User: The target is a glycosidase from Enterobacteriaceae.

Target sequence: MQQSHSECNLPDVNERGPIAAGLYISGTLPEGYWLMKPERKMHYKGDGIYQLIYSEKAGAVTMQFATMNWNPQFTVTGLELPLNQAKTLKKGGMDKNTKVVIPADGKYVWTIQIGPDKKAIAAMVAPCK

Starting minibinder: MLSEKELKEIFYEMIDFMKKNNNDAFEDMSEEEKDEIVKKGVAAMTGSLKKKLEFFDKYPQFASDFLELVKKRLQ

Here is the predicted structure of the unmutated complex.
């Protein structure tokens, strides 16, 4: 049986990631707003990497990466995440949202990398074909 | 409709719960900052919808837990 996956992301793995509760993309999103929707749960890819492919609408959003109960939570150092650029992360918090500008409707891949000590390393958002 | 006292209790309960779960958002927060956030939250919840959204944009950590705690207190 062939397992399929998108060219934009790594295949899923049959193991839990270092953040056992799972990570979500939470923000001023068109559906669900800041609430943690199941569709916004990232998928673990191994080696500390979580990814999600999502059909985004053009516009600016403010967001953080977080578990359902915001423990842990992560934001981009500098609070801005340009497309196609890996940016370092820091612990998230109140009044610490990252701004992301989606230039056009389409599919995007969100990536976050968590280190072996469960600290966030980096994140990126990029267009996906 | 929840009273101001009940709203204060909800916000302090949410902050205490997040602190007990080692939520980094509150580890750098002084007691004065915590009290000020509660005051802002109570004011926002008694204000317009716009004020409520402005509060949650700044403090999104409260969004899901607030609804659960309000439901619990209205039973």
């Amino acid at each position: 049986m062939q397992q399929s996956h998108s060219e934009c992301n790594l295949p899923d793995v049959n193991e839990r990631g270092p953040i056992a509760a799972g990570l979500y993309i939470s923000g001023t999103l068109p559906e669900g707003y800041w609430l943690m929707k199941p569709e916004r749960k990232m998928h673990y890819k191994g080696d500390g990497i979580y990814q999600l492919i999502y059909s985004e609408k053009a516009g600016a959003v403010t967001m953080q990466f977080a578990t359902m109960n915001w423990n842990p939570q992560f934001t981009v150092t500098g609070l801005e995440l340009p497309l196609n650029q890996a940016k370092t992360l820091k612990k998230g918090g109140m009044d610490k949202n990252t701004k992301v500008v989606i230039p056009a409707d389409g599919k995007y891949v969100w990536t976050i990398q968590i280190g072996p000590d469960k600290k966030a390393i980096a994140a990126m958002v990029a267009p996906c074909k | 409709m929840l009273s101001e006292k009940e709203l204060k209790e909800i916000f302090y309960e949410m902050i205490d719960f997040m602190k007990k779960n080692n939520n980094d958002a509150f580890e750098d927060m002084s007691e004065e900052e915590k009290d000020e956030i509660v005051k802002k939250g109570v004011a926002a919840m008694t204000g317009s919808l716009k004020k409520k959204l402005e509060f949650f944009d700044k403090y999104p950590q409260f969004a899901s837990d607030f609804l659960e705690l309000v439901k619990k207190r209205l039973q």

Expert: All structures and outcomes here are computed predictions, untested by experiment.

User: The first trial swaps binder phenylalanine 62 to tyrosine. Phe62 rests against target Met94. Does this hurt binding?

Expert: Yes, predicted binding suffers badly, so the starting design remains the reference. No reliable pose emerges; the added hydroxyl may be poorly suited to hydrophobic surroundings.

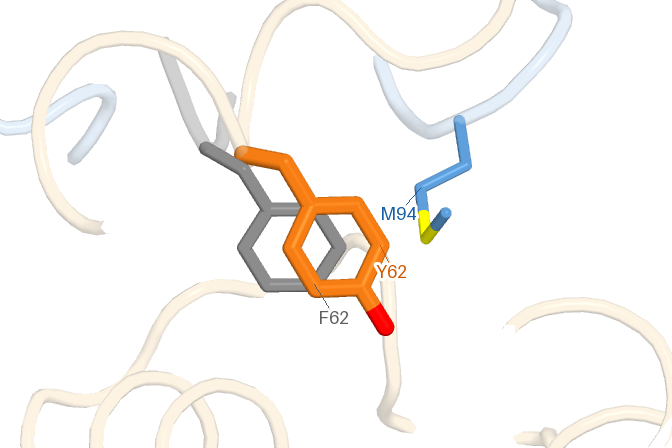
Phenylalanine 62 to tyrosine beside target Met94, with the old side chain gray, the new orange and the target blue. These views use one predicted model apiece and draw its polar contacts as dashes; the discussion ignores those that don't recur across predictions.

User: Binder Tyr59 touches target Met94, while binder Gln61 touches target Trp70 and Met94 and hydrogen-bonds to Gln73 and the Gly93 backbone. Is binding lower or higher after tyrosine 59 to leucine and glutamine 61 to lysine?

Expert: Much lower, by prediction. The binder's placement is uncertain. Lysine cannot accept hydrogen bonds as glutamine does, but either swap could be responsible.

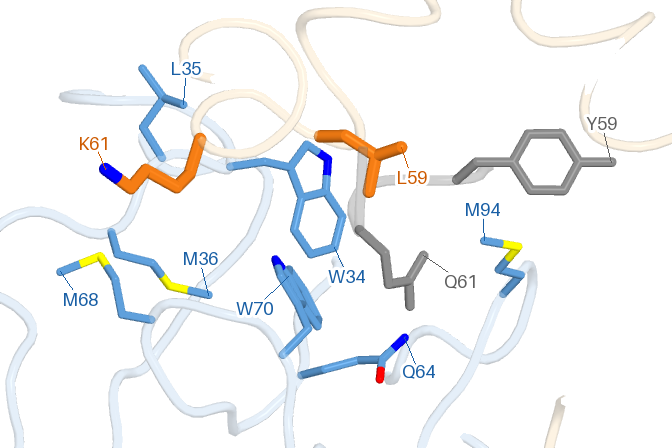
Tyrosine 59 to leucine and glutamine 61 to lysine, overlaid on the reference near target Trp70 and Met94.

User: Which direction does binding move with just that hydrogen-bonding binder residue changed, glutamine 61 to phenylalanine?

Expert: Downward in the prediction, with no dependable pose. A phenyl ring cannot replace the amide's hydrogen bonds, which may explain the drop.

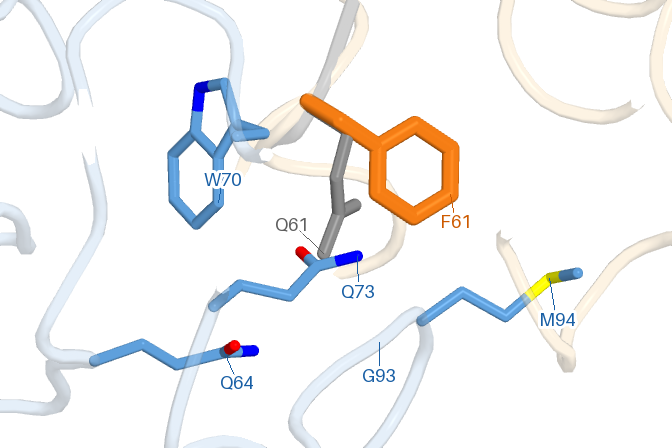
Glutamine 61 to phenylalanine near target Trp70, Gln73 and Met94.

User: Binder Leu53 lies against target Tyr33; binder Leu67 has no lasting contact. Does a variant with leucine 53 to arginine and leucine 67 to alanine gain or lose affinity?

Expert: It gains substantial predicted affinity and becomes the reference. Arg53 still meets Tyr33, and Ala67 remains uninvolved. Binder Asp24 gains a salt bridge to target Lys91, and binder Asp57 and Ala63 settle against target Tyr33 and Trp34 respectively, while binder Phe26 and Phe62 leave target Met94. Arginine's charge may favor the aromatic ring, though neither swap is isolated.

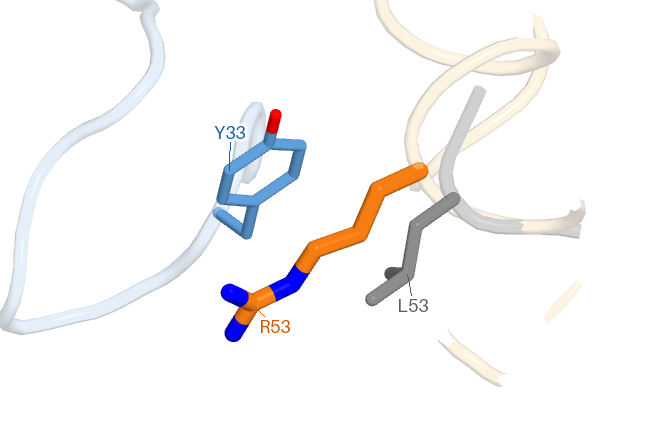
Leucine 53 to arginine beside target Tyr33.

User: Is binding worse or better with binder arginine 53 to glutamate, at that contact with target Tyr33?

Expert: Far worse, as modelled. Glu53 still touches Tyr33 and adds a hydrogen bond through its own backbone, but the new contacts of binder Asp24 and Ala63 disappear as others form. A negative charge probably suits the electron-rich ring poorly.

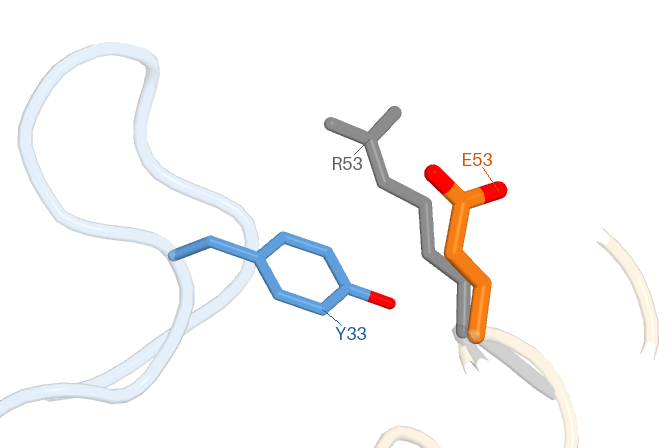
Arginine 53 to glutamate beside target Tyr33.

User: Binder Ile37 grazes target Met94, and binder Ala63 sits against target Trp34. Do isoleucine 37 to leucine and alanine 63 to serine hurt binding?

Expert: Yes, predicted binding falls sharply. Leu37 still grazes Met94, and Ser63 adds a hydrogen bond to Trp34's backbone. Binder Gln61 leaves Met94, but binder Asp65 reaches target Leu35 and Met36. These contacts do not explain the loss.

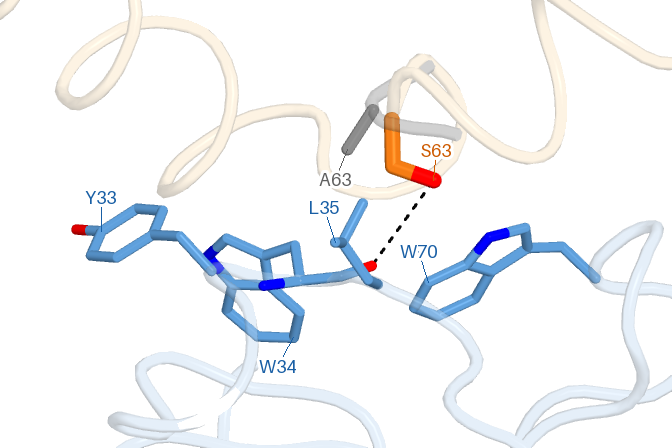
Alanine 63 to serine near target Trp34 and Leu35.

User: Binder Lys58 touches target Asp95, their backbones hydrogen-bonded, and binder Gln61 bonds to target Gln73 and Gly93. Is binding lower or higher after lysine 58 to isoleucine and glutamine 61 to asparagine?

Expert: Far lower in the prediction, with the pose unresolved. Asparagine may be too short to reach glutamine's partners, and isoleucine removes a positive charge near Asp95; either could matter.

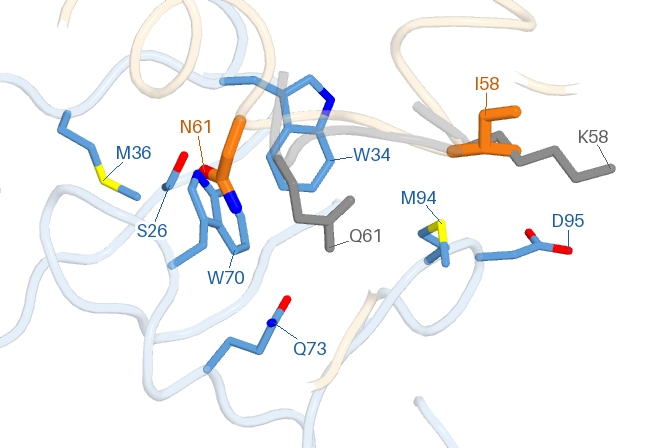
Lysine 58 to isoleucine and glutamine 61 to asparagine, overlaid on the reference near target Gln73 and Asp95.

User: Ala25, in a binder loop, brushes target Gln73, Gly93 and Met94. Which direction does binding move with alanine 25 to aspartate?

Expert: Upward, by prediction, making this the reference. Asp25 nestles against Met94 and hydrogen-bonds to its backbone. Binder Phe26 returns to Met94, while binder Met29 and Gln61 leave it, and Gln61 trades its Gly93 hydrogen bond for packing. The carboxylate probably anchors the loop by accepting a bond that alanine's methyl cannot.

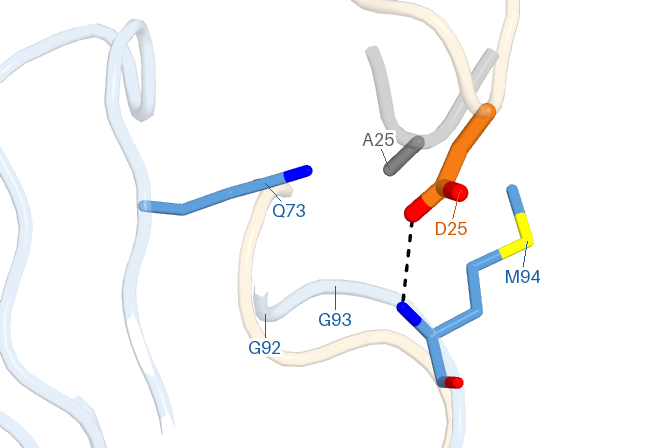
Alanine 25 to aspartate near target Gln73, Gly93 and Met94.

User: Binder Met18 skims target Asn69 and Trp70; binder Asn23 hydrogen-bonds to target Gln73 and Trp70's backbone. Explain whether methionine 18 to phenylalanine with asparagine 23 to glutamine gains or loses affinity.

Expert: It loses a great deal of predicted affinity. No trustworthy pose shows why, but glutamine's extra carbon could misalign the amide, or the ring could crowd its neighbors.

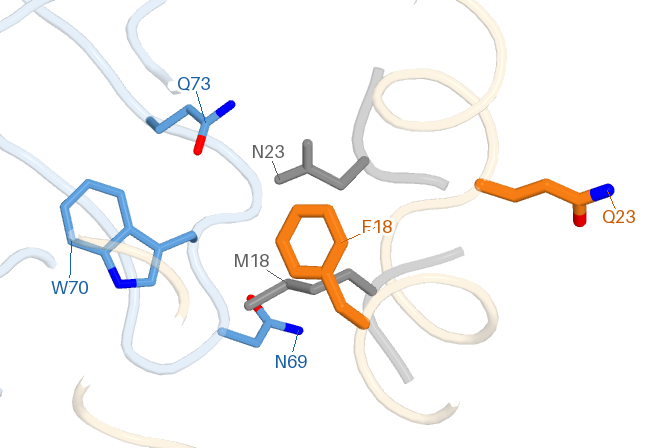
Methionine 18 to phenylalanine and asparagine 23 to glutamine, overlaid on the reference near target Asn69, Trp70 and Gln73.

User: Near the lightly engaged Met18, binder Asn21 hydrogen-bonds to target Asn69 and, through its own backbone, Asn71. Is binding worse or better with methionine 18 to aspartate and asparagine 21 to methionine?

Expert: Much worse, as computed. Asp18 makes no stable contact, and Met21 keeps only the backbone bond. Binder Asn23 and Gln61 lose their bonds to target Trp70 and Gln73 respectively, suggesting a disrupted polar network.

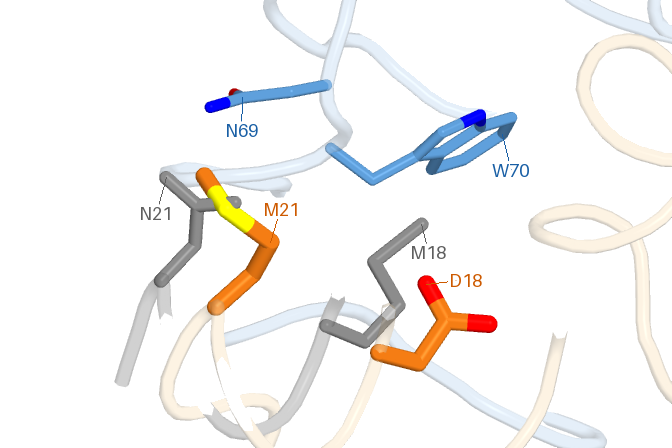
Methionine 18 to aspartate and asparagine 21 to methionine near target Asn69 and Trp70.

User: Binder Asn23 bridges target Trp70 and Gln73, and binder Ser64 hydrogen-bonds to target Met36's backbone. Do asparagine 23 to serine and serine 64 to arginine hurt binding?

Expert: Yes, the predicted loss is large. Ser23 only brushes Gln73, while Arg64 shifts to target Met68, touching it and bonding to its backbone. That apparently fails to replace the original hydrogen bonds.

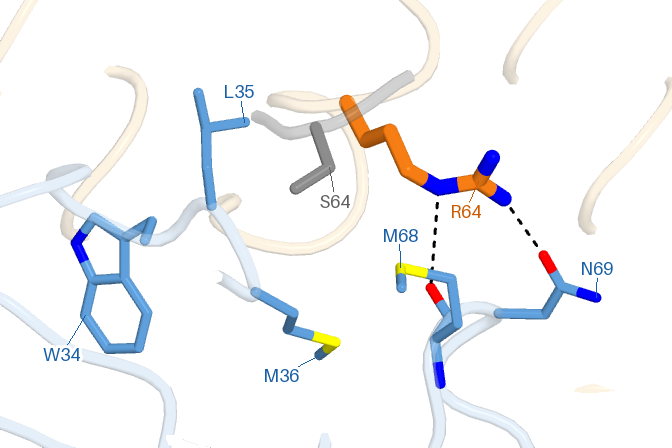
Serine 64 to arginine near target Met36 and Met68.

User: Binder Asn21 bonds to target Asn69 and Asn71, and binder Pro60 nestles against target Trp34 and Trp70. Is binding lower or higher after asparagine 21 to leucine and proline 60 to phenylalanine?

Expert: Much lower, by prediction, with no convincing placement. Leucine lacks the hydrogen-bonding amide, and phenylalanine may be too large beside the tryptophans.

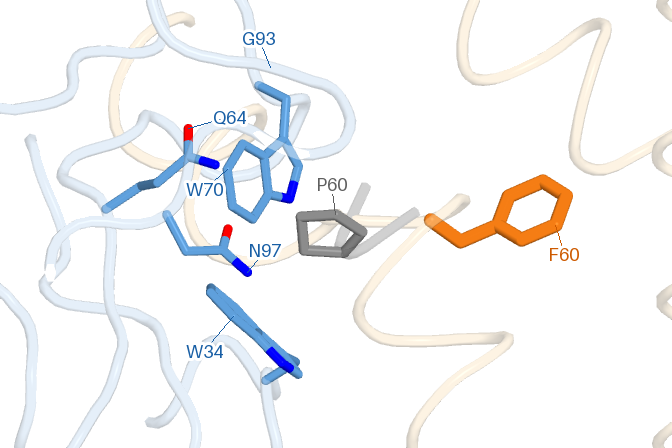
Proline 60 to phenylalanine, overlaid on the reference near target Trp34 and Trp70.

User: Binder Arg53 leans on target Tyr33, and binder Phe56 just reaches target Trp34. Which direction does binding move with arginine 53 to tryptophan and phenylalanine 56 to tryptophan?

Expert: Steeply downward in the model. Trp53 retains the Tyr33 contact, but Trp56 only skims Tyr33 and Trp34. Binder Asp57 stops packing against Tyr33, and binder Asn23 loses its bond to target Trp70. Added bulk or the missing charge may be responsible.

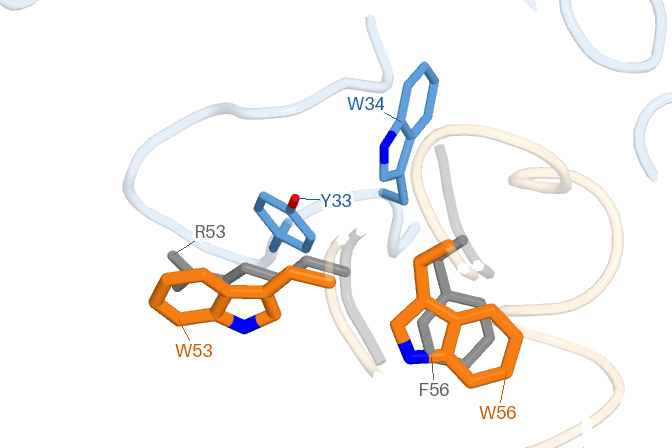
Arginine 53 to tryptophan and phenylalanine 56 to tryptophan beside target Tyr33 and Trp34.

User: Binder Asp57 hydrogen-bonds to target Tyr33, Trp34 and, through its own backbone, Asn97; binder Pro60 meets target Trp34 and Trp70. Does combining aspartate 57 to serine with proline 60 to tyrosine gain or lose affinity?

Expert: It loses predicted affinity heavily, leaving the pose uncertain. Serine probably cannot bridge both aromatic residues, and tyrosine may crowd the site.

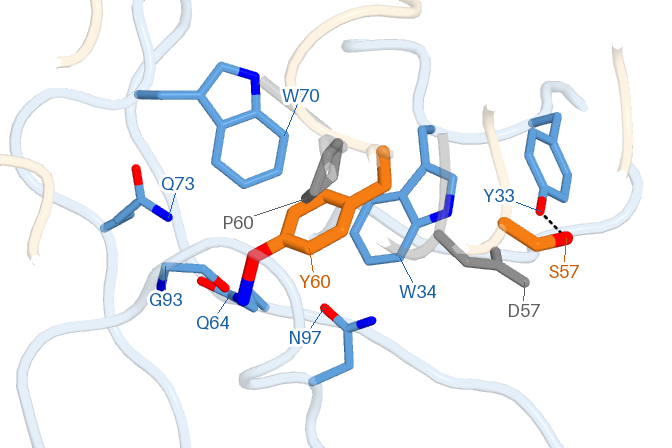
Aspartate 57 to serine and proline 60 to tyrosine near target Tyr33, Trp34 and Trp70.

User: Binder Met18 grazes target Asn69 and Trp70, and binder Ser64 bonds to target Met36's backbone. Is binding worse or better with methionine 18 to phenylalanine and serine 64 to glutamine?

Expert: Better, as predicted, and this becomes the reference. Phe18 rests on Asn69, while Gln64 keeps the backbone bond and lies against target Met36 and Met68. The added packing seems to outweigh binder Gln61's lost bond to target Gln73, though neither swap can be credited alone. Phe18's presence here suggests that Gln23 was the problem in their earlier pairing.

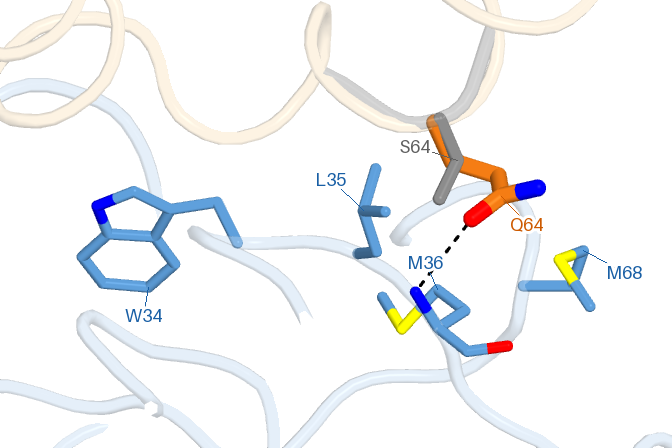
Serine 64 to glutamine near target Met36 and Met68.

User: Binder Pro60 still sits against target Trp34 and Trp70. Does proline 60 to tryptophan hurt binding?

Expert: Yes, modelled binding drops severely, and no reliable pose remains. Together with the phenylalanine and tyrosine variants, this suggests the site favors proline's compactness or rigidity.

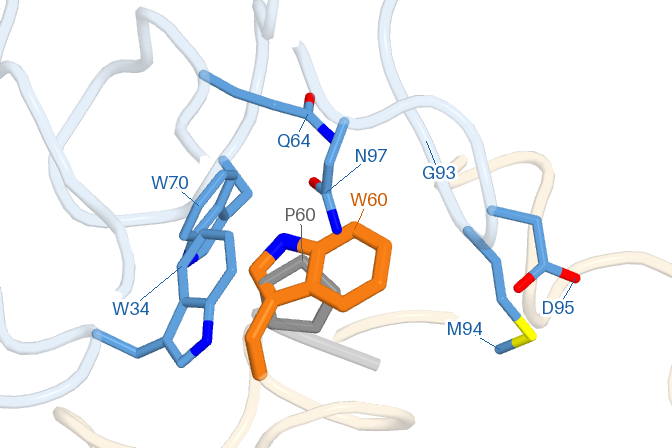
Proline 60 to tryptophan near target Trp34 and Trp70.

User: Which design is best overall, and what does this target want?

Expert: The best carries leucine 53 to arginine, leucine 67 to alanine, alanine 25 to aspartate, methionine 18 to phenylalanine and serine 64 to glutamine. It is predicted to bind far better than the start.

Its sequence: MLSEKELKEIFYEMIDFFKKNNNDDFEDMSEEEKDEIVKKGVAAMTGSLKKKREFFDKYPQFAQDFAELVKKRLQ

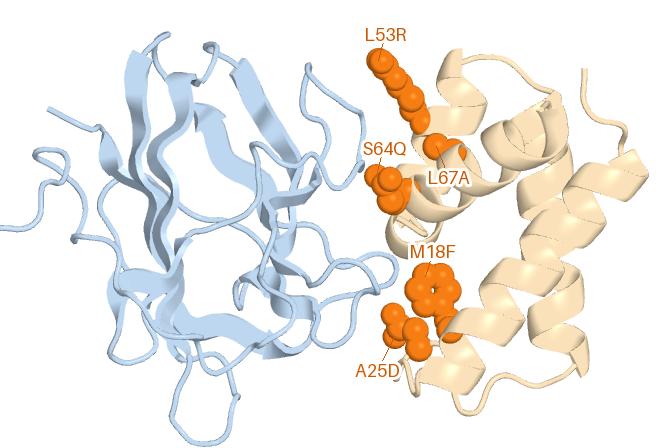
The final complex, with the target pale blue, the binder pale orange and changed side chains as orange spheres.

Around target Tyr33, Trp34 and Trp70, the predictions favor a binder with arginine at 53, a hydrogen-bonding aspartate at 57, compact proline at 60 and probably alanine at 63. Along target Asn69 to Gln73 and the Met94 loop, they favor well-placed polar groups: binder Asn21, Asn23, Asp25 and Gln61. Binder Phe18 and Gln64 together add packing against target Asn69, Met36 and Met68. Several of these preferences rest on paired swaps and remain tentative.

The predictions disfavor glutamate at binder position 53, large aromatics at 60, tyrosine at 62 and the tested replacements for the amides at 21, 23 and 61.